The target was Psb28, a photosystem II reaction center protein from Synechococcus elongatus. Its binding site combined an exposed strand, the hydrophobic face of a helix and a loop near the C terminus.

Target sequence: MSAAIQFTRGIDEPVVPDVRLTRSRDGQNGTATFYFDEPQALVGEVRQDITGMYLLDDEGELATREVKAKFINGQPAGLEAVYLMRSPEEWDRFMRFMQRYAEANGLGFTEA

Starting nanobody: EVQLVESGGGLVQPGGSLRLSCAASGFDIEYDINSWVRQAPGKGLEWIGRIYFNGSTEYNPSLKSLVTISRDNSKNTLYLQMNSLRAEDTATYYCATSPPFTPRPDRFDYWGQGTTVTVSS

Predicted starting complex, target first:
């Protein structure tokens, strides 16, 4: 198994997000912000109870509850999720997930 | 607050070389995909290439032998080295950025104002 993102445990989200990164100068803190446009969890035919965002790979699960719906004309249009990293070790673990996820979804770069 | 400022343009003779710079402020260029595009007078935009978050590069095949993209993270600056310049390389050159992980690296969050290169004898 490569890597997947879920908003309800057990249900893979097929929509691939944009992910923005920030990192403090000392490397002790980082933030990844995920932007999903019309994800299946939000706009799919089967309504999902969004409990958080779960990042799954061979090493296990990373999770956040900081998930917000975005609306356009009163209709749900997107999800924004924030994942915080509080150490260089958490940053490195997250980056291994992102590398695997990028490879699994054909994002065009997997190594320098 | 976020700015990209291109510089290094000017008049250059055919066969010459030029290095363009793109200074970023308000964000860290290290954590983005960074691209160069150009627009010749009266023409549409032409993608030159990009440097990915991990440092790998991708170029327009028609320009690959003539250009090199590099980045200096300590100076928060992106570079475009151009060699063997020809009249058809006359254009305004822009730098632009995209999220480091994205299915659409050709959709840009921020653009510079451009720097003009004129190749003429």
């Amino acid at each position: 198994m490569s890597a997947a993102i879920q908003f309800t445990r057990g249900i893979d989200e097929p929509v691939v997000p944009d992910v923005r990164l920030t990192r403090s100068r000392d490397g002790q803190n980082g933030t990844a912000t995920f932007y999903f446009d019309e994800p299946q969890a939000l706009v799919g035919e089967v309504r999902q109870d969004i409990t958080g965002m779960y990042l799954l790979d061979d090493e296990g699960e990373l999770a956040t509850r900081e998930v917000k719906a975005k609306f356009i004309n009163g209709q749900p249009a997107g999800l924004e999720a924030v994942y915080l990293m509080r150490s260089p070790e958490e940053w490195d673990r997250f980056m291994r997930f992102m590398q695997r996820y990028a490879e699994a979804n054909g994002l065009g770069f997997t190594e320098a | 607050e976020v700015q990209l400022v291109e510089s290094g343009g000017g008049l250059v003779q055919p066969g010459g070389s030029l290095r363009l710079s793109c200074a970023a402020s308000g964000f860290d260029i290290e954590y983005d995909i960074n691209s160069w595009v150009r627009q010749a007078p009266g023409k549409g935009l032409e993608w030159i290439g990009r440097i990915y978050f991990n440092g790998s590069t991708e170029y327009n095949p028609s320009l690959k032998s003539l250009v090199t993209i590099s980045r200096d993270n300590s100076k928060n600056t992106l570079y475009l080295q151009m060699n063997s310049l020809r009249a058809e390389d006359t254009a305004t050159y822009y730098c632009a950025t995209s999220p480091p992980f994205t299915p659409r690296p050709d959709r840009f969050d921020y653009w510079g104002q451009g720097t003009t290169v004129t190749v003429s004898s």

Residues are numbered sequentially along each chain, without an antibody scheme. All structures and binding outcomes were computed rather than measured.

At the start, the binder's CDR3 lay along the target strand from D18 to L21. Binder F101 formed a backbone hydrogen bond with target V19, and its ring reached M95 and M98 on the target helix. CDR1 met target R23 and W91, while CDR2 met the helix and the target loop at F109. Each mutant was made from, and compared with, the parent sequence, meaning the best design so far.

The first mutant was D32Y/Y52I. Binder D32 had no steady partner, and Y52 rested on target F109. In our computational screen, the pair was predicted to weaken binding greatly. Y32 reached target R20 and I52 kept target F109, but binder P99 lost target R20 and binder F101 lost target L21, suggesting that CDR3 had been unsettled.

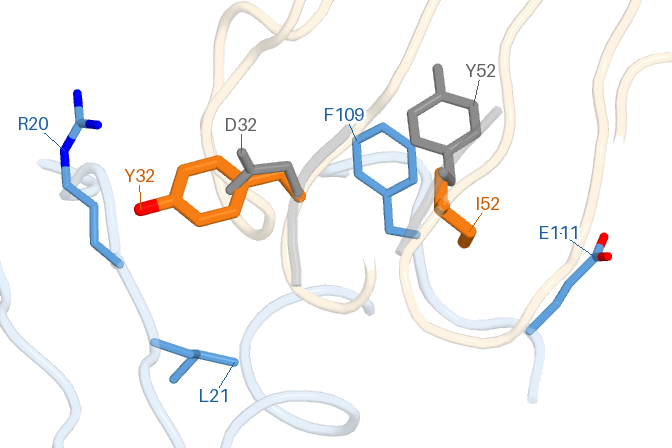
D32Y/Y52I near target R20 and F109, with old side chains gray, new ones orange and target residues blue. Each close-up shows one of several predicted models, with close polar atoms joined by dashes; the text goes by what most predictions agree on, which may be fewer bonds.

P100F/F101I changed adjacent CDR3 residues. Both had touched target V19 and L21, with F101 also reaching target M95, M98 and F109. After these mutations, the binder was predicted to bind slightly tighter, and it became the parent sequence. F100 took over the old ring's partners, I101 touched target V19, M98 and F109, and both formed backbone hydrogen bonds with target V19. Proline lacks an amide hydrogen, so replacing it plausibly improved strand pairing.

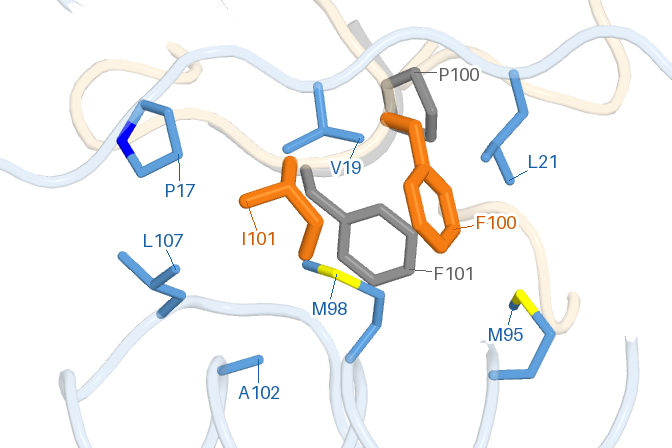
P100F/F101I beside target V19, L21, M95 and M98.

F100P/I101F/P103R reversed that pair and replaced a proline lying against target V16. According to the prediction, this variant bound worse than the parent sequence. R103 kept target V16, reached target L107 and hydrogen bonded to the backbone of target N105. These gains perhaps could not repay the backbone bond and helix contacts lost at binder position 100.

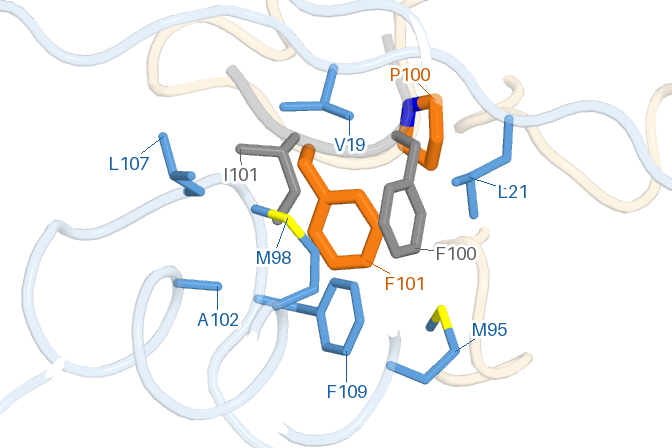
F100P/I101F among target V19, L21, M95 and F109.

Y52Q/N54S/E58L was evaluated next. Binder Y52 had touched target G108 and F109, N54 had touched target F109, and E58 had grazed target G108. This binder was expected to bind about as strongly as the parent sequence, which was retained. Q52 hydrogen bonded to the backbone of target G108 and E111, while S54 made only faint contact and L58 nothing steady. Gains and losses may have cancelled.

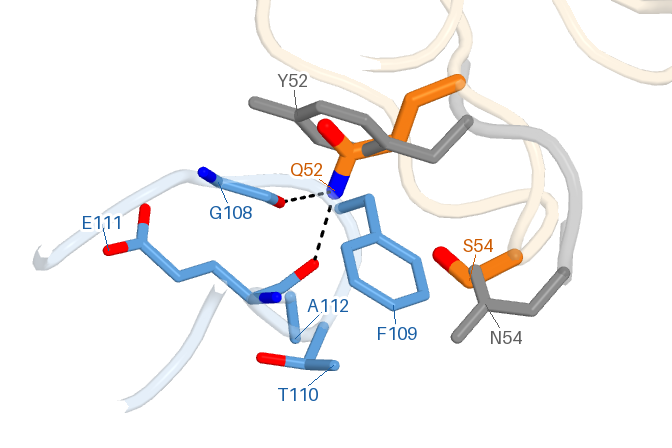
Y52Q/N54S along the target loop from G108 to A112.

E58T/F100T/T102Y altered the glutamate near target G108, the ring between strand and helix, and a threonine hydrogen bonded to target D18. The screen predicted much weaker binding. No reliable pose emerged, so the new contacts were unknown, although threonine would be expected to fill much less hydrophobic space than phenylalanine.

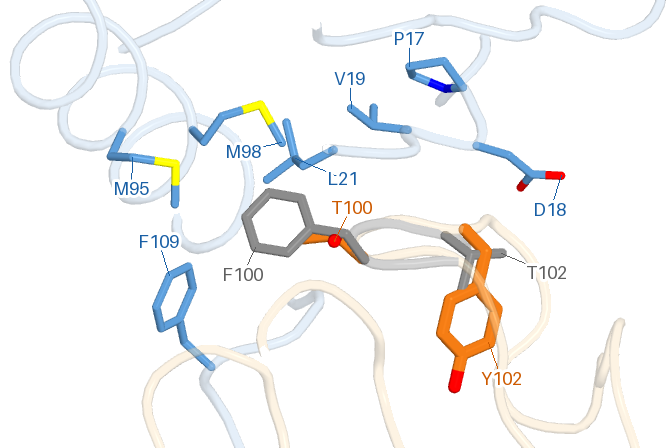
F100T/T102Y with target D18, V19, M95 and M98.

In P99N/I101F/P103R, the original P99 had touched target D18 and R20, I101 target V19, M98 and F109, and P103 target V16. After these mutations, the binder was predicted to bind more loosely. N99 kept only target R20, and F101 extended toward target V16, Y101, A102 and L107. Binder positions 54, 100 and 101 all lost target F109, and the parent's salt bridge from binder D32 to target R20 disappeared, losses that may have outweighed the new contacts.

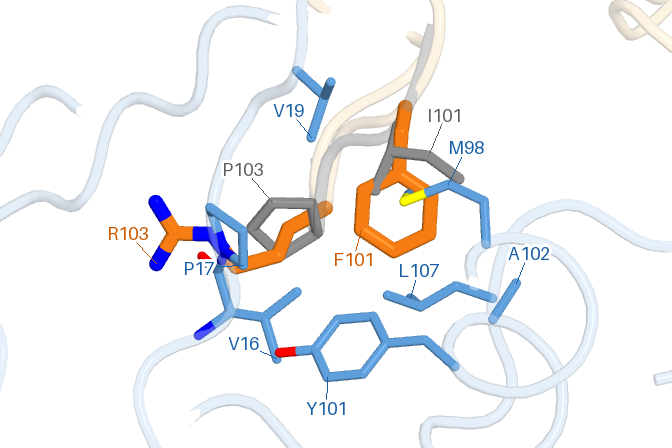
I101F/P103R near target V16, Y101 and L107.

Y31F/S56M changed a tyrosine lying against target L21, R23 and W91, and a serine with no steady partner. By the prediction, this variant bound much like the parent sequence, and it was not kept. F31 retained target L21 and W91, and M56 reached target F109 and E111. Lost contacts with target R20 and R23 possibly offset that added packing.

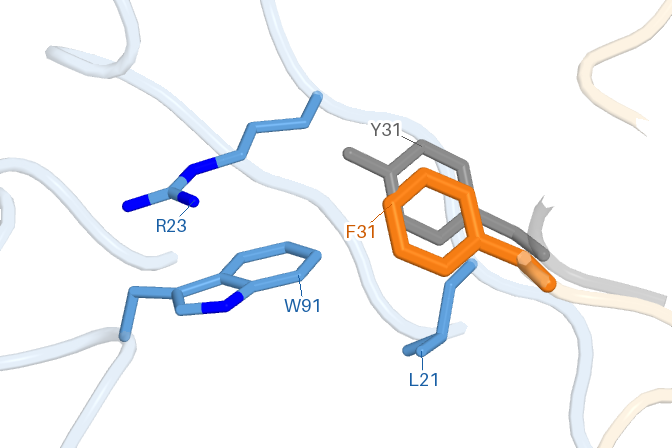
Y31F beside target L21, R23 and W91.

Y52S/N54F/F100W replaced three residues that all touched target F109. On evaluation, this binder was predicted to bind far more weakly than the parent sequence. S52 still met target F109, and F54 moved to target T110. W100 kept its backbone bond, but both it and binder I101 lost target F109. Tryptophan may have been too bulky, though the CDR2 mutations could share the blame.

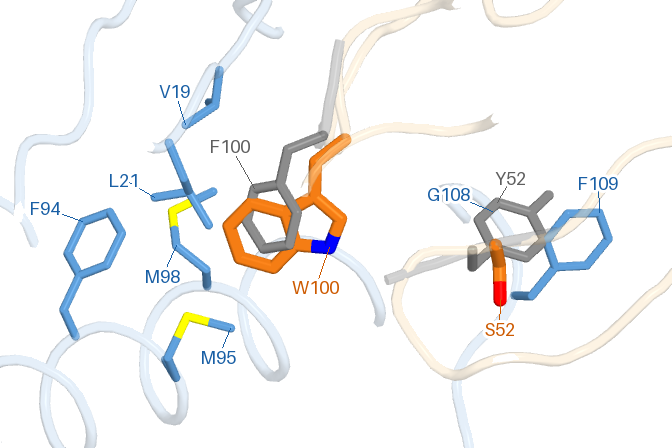
Y52S/F100W with target V19, M95, M98 and F109.

N54G/S56M removed the asparagine side chain resting on target F109 and replaced the unengaged serine. In the screen, the pair was predicted to weaken binding sharply. The binder could not be placed with confidence, leaving no contacts to explain the result.

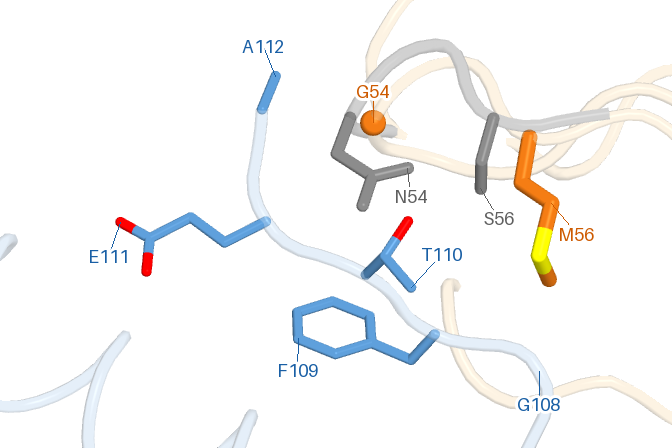
N54G/S56M beside target G108 through A112.

N54K/I101Y changed the same asparagine and the isoleucine touching target V19, M98 and F109. Afterward, the binder was expected to hold the target more loosely. K54 shifted to target T110, and the new tyrosine added target V16, Y101, A102 and L107. Binder D32 and D109 lost contacts with target R20, so the wider footprint perhaps came at a cost along the strand.

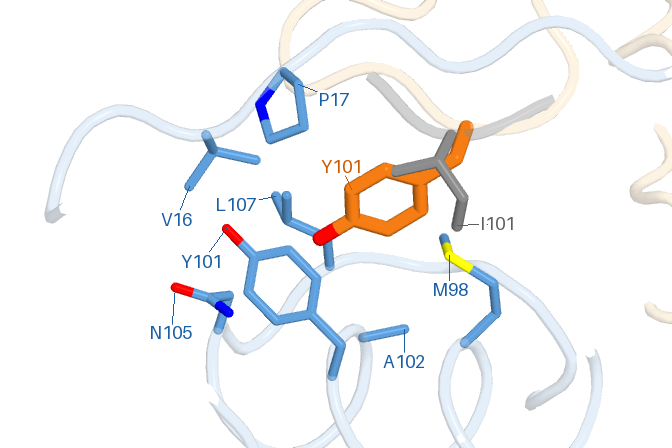
Binder I101Y near target V16, M98, Y101 and L107.

N54D/F100P/I101F placed an acid beside target F109 and restored the starting residues at the two positions paired with target V19. According to the prediction, this variant bound worse than the parent sequence. D54 still touched target F109, and F101 covered the helix. P100 touched only target L21, again suggesting a penalty for reduced strand pairing.

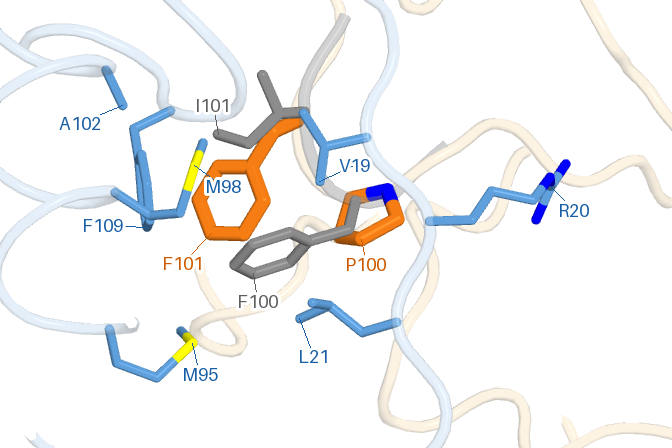
F100P/I101F with target V19, L21, M95 and M98.

Y31F/N54G/S56M combined mutations at the tyrosine against target L21, R23 and W91, the asparagine on target F109, and the free serine. This binder was computed to bind more strongly than the parent sequence and replaced it. F31 kept the tyrosine's partners, G54 skimmed the target loop, and M56 lay against target G108. Glycine may have let CDR2 settle against the loop, but the contacts did not explain why N54G/S56M fared so differently without Y31F. The mutations seemed to depend on one another.

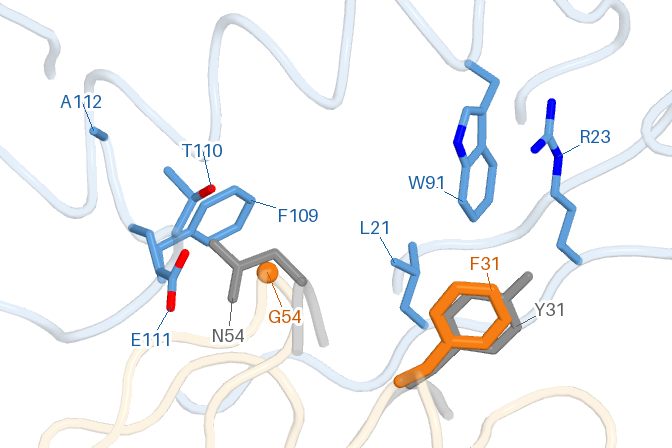
Y31F/N54G with target L21, R23, W91 and F109.

F31Y/M56S/I101F altered the ring by target W91, the methionine on target G108 and the isoleucine on target V19, M98 and F109. Our screen predicted essentially unchanged binding, and the parent sequence stayed. Y31 kept the same partners, S56 hydrogen bonded to target T110, and F101 traded target F109 for V16, Y101, A102 and L107. New CDR2 contacts with target T110 may have balanced binder F53's loss of target M95 and F109.

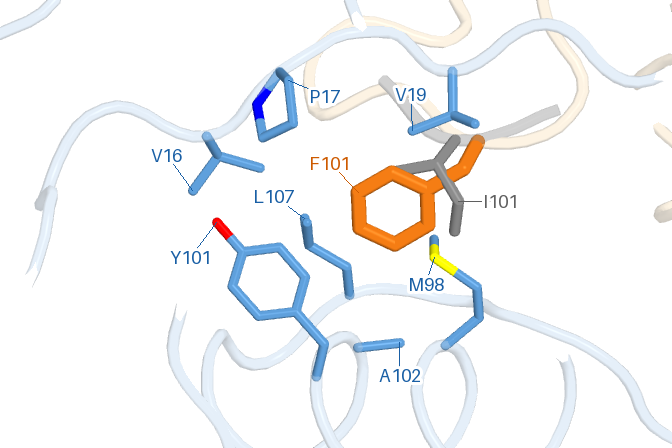
I101F among target V16, M98, Y101 and L107.

In F53W/M56R/P99D, the original F53 had bridged target M95 and F109, M56 had touched target G108, and P99 target D18 and R20. After these mutations, the binder was predicted to bind far more loosely. Its pose was too uncertain to interpret, though extra bulk at binder position 53 or an acid near target D18 could have been unfavorable.

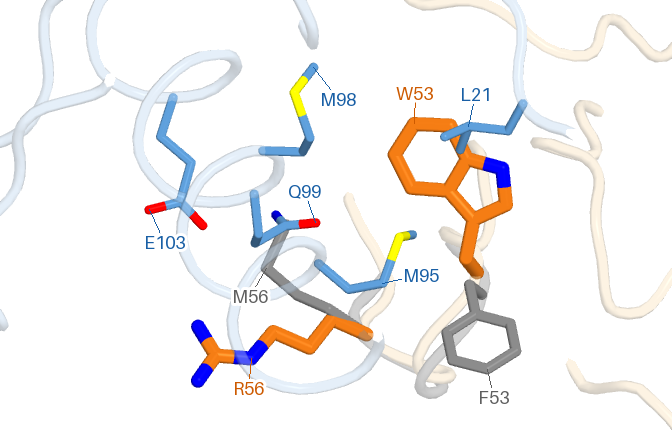
F53W/M56R near target L21, M95 and M98, with the old binder laid onto the new pose.

D32S/F108Y changed the aspartate salt bridged to target R20 and a CDR3 phenylalanine with no steady target contact. The prediction had this variant binding far worse than the parent sequence. Neither new residue engaged the target, yet the pose shifted, and binder F100 replaced P99 against target D18 and R20. An indirect effect on CDR3 shape was one possible cause.

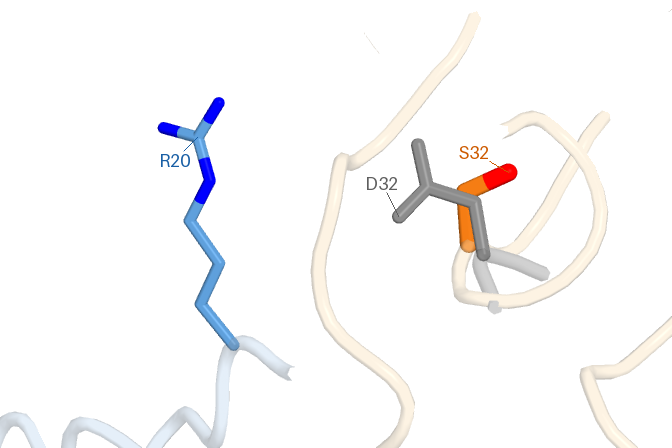
D32S beside target R20.

D32S/R104H paired the same change at the salt bridge with one at a CDR3 arginine lacking a steady partner. This binder was predicted to bind more strongly than the parent sequence and was carried forward. Neither S32 nor H104 made steady target contact, so the interface offered no explanation. The bridge from binder D32 appeared dispensable, at least alongside R104H.

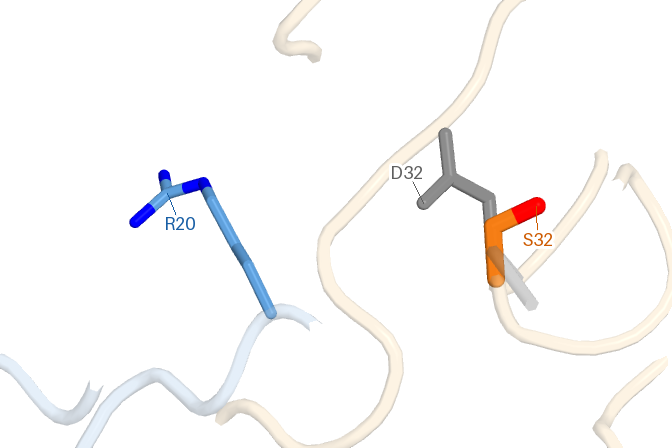
D32S and target R20.

F100P/I101F was then tried alone, at the positions bonded to target V19 and lying against target M98 and F109. In the screen, it was predicted to weaken binding. F101 kept its backbone bond, but P100 had neither that bond nor helix contacts. The parent's backbone bond between binder G54 and target F109 also gave way to one with target A112. This comparison supported the F100/I101 pair without separating its members.

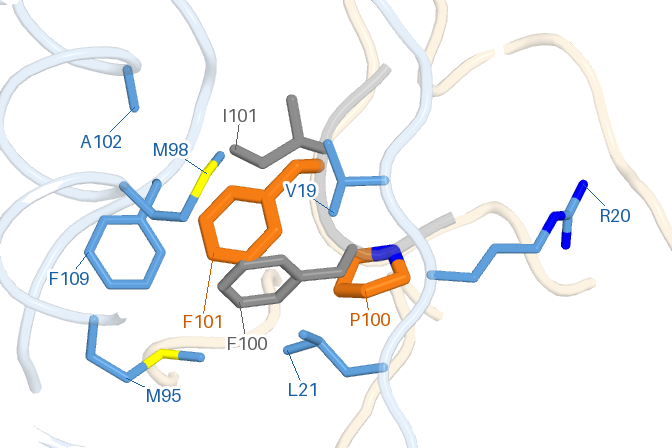
F100P/I101F near target V19, L21, M98 and F109.

In G54D/M56S/I101F, the original G54 had bonded to the backbone of target F109, M56 had touched target G108, T110 and E111, and I101 target V19, M98, L107 and F109. After these mutations, the binder was expected to bind slightly more loosely. D54 only brushed target F109, S56 kept only target E111, and F101 left target F109 while reaching target V16 and A102. Reduced contact with the loop plausibly accounted for the small loss.

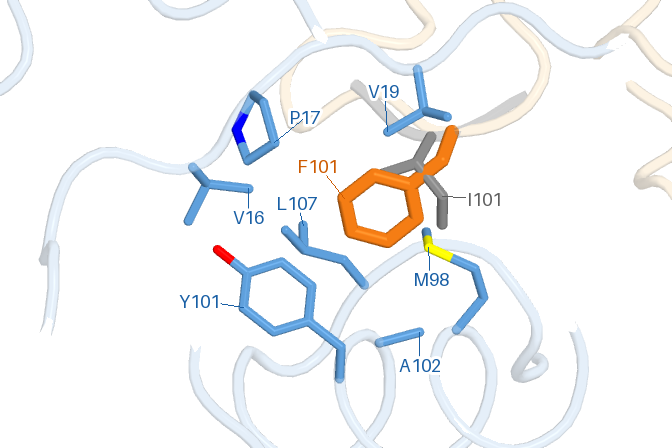
I101F beside target V16, V19, A102 and L107.

The best design overall was the D32S/R104H mutant, which carried Y31F/D32S/N54G/S56M/P100F/F101I/R104H relative to the starting nanobody. It was predicted to bind far better than the start, with a confidently modelled interface.

Final sequence: EVQLVESGGGLVQPGGSLRLSCAASGFDIEFSINSWVRQAPGKGLEWIGRIYFGGMTEYNPSLKSLVTISRDNSKNTLYLQMNSLRAEDTATYYCATSPFITPHPDRFDYWGQGTTVTVSS

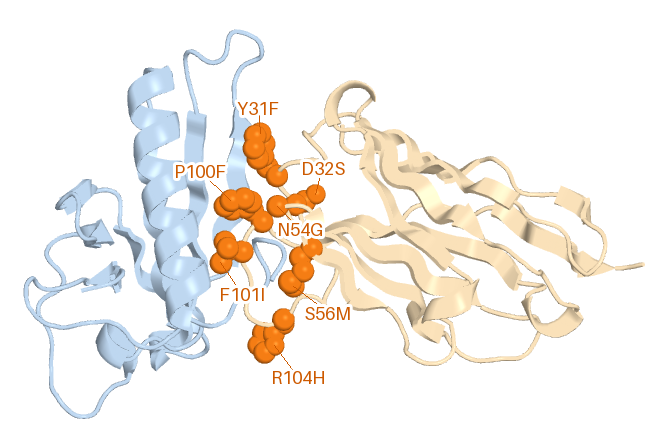
The final complex, with the target pale blue, the binder pale orange and side chains differing from the start as orange spheres.

The predictions favored a CDR3 that paired its backbone with target V19 while covering target L21, M95, M98 and F109 with hydrophobic side chains. Phenylalanine at binder position 100 and isoleucine at 101 did both. Around them, binder P99 lay against target D18 and R20, T102 hydrogen bonded to target D18, P103 touched target V16, and D109 formed a salt bridge with target R20.

Outside CDR3, the predictions favored F31, G54 and M56 as a set: a ring against target L21 and W91, a glycine bonded to the backbone of target F109, and a flexible nonpolar chain along the target loop. The binder's aromatic Y52 and F53 stayed against target G108, M95 and F109. Binder S32 and H104 were favored together despite making no steady contact.

The predictions argued most consistently against proline at binder position 100. Mutants with threonine or tryptophan there, or with P99 or P103 replaced, also fared worse, always alongside other mutations. An aromatic residue at binder position 101 often touched more of the target but never featured in an improvement, so a larger footprint alone was a poor guide to predicted binding.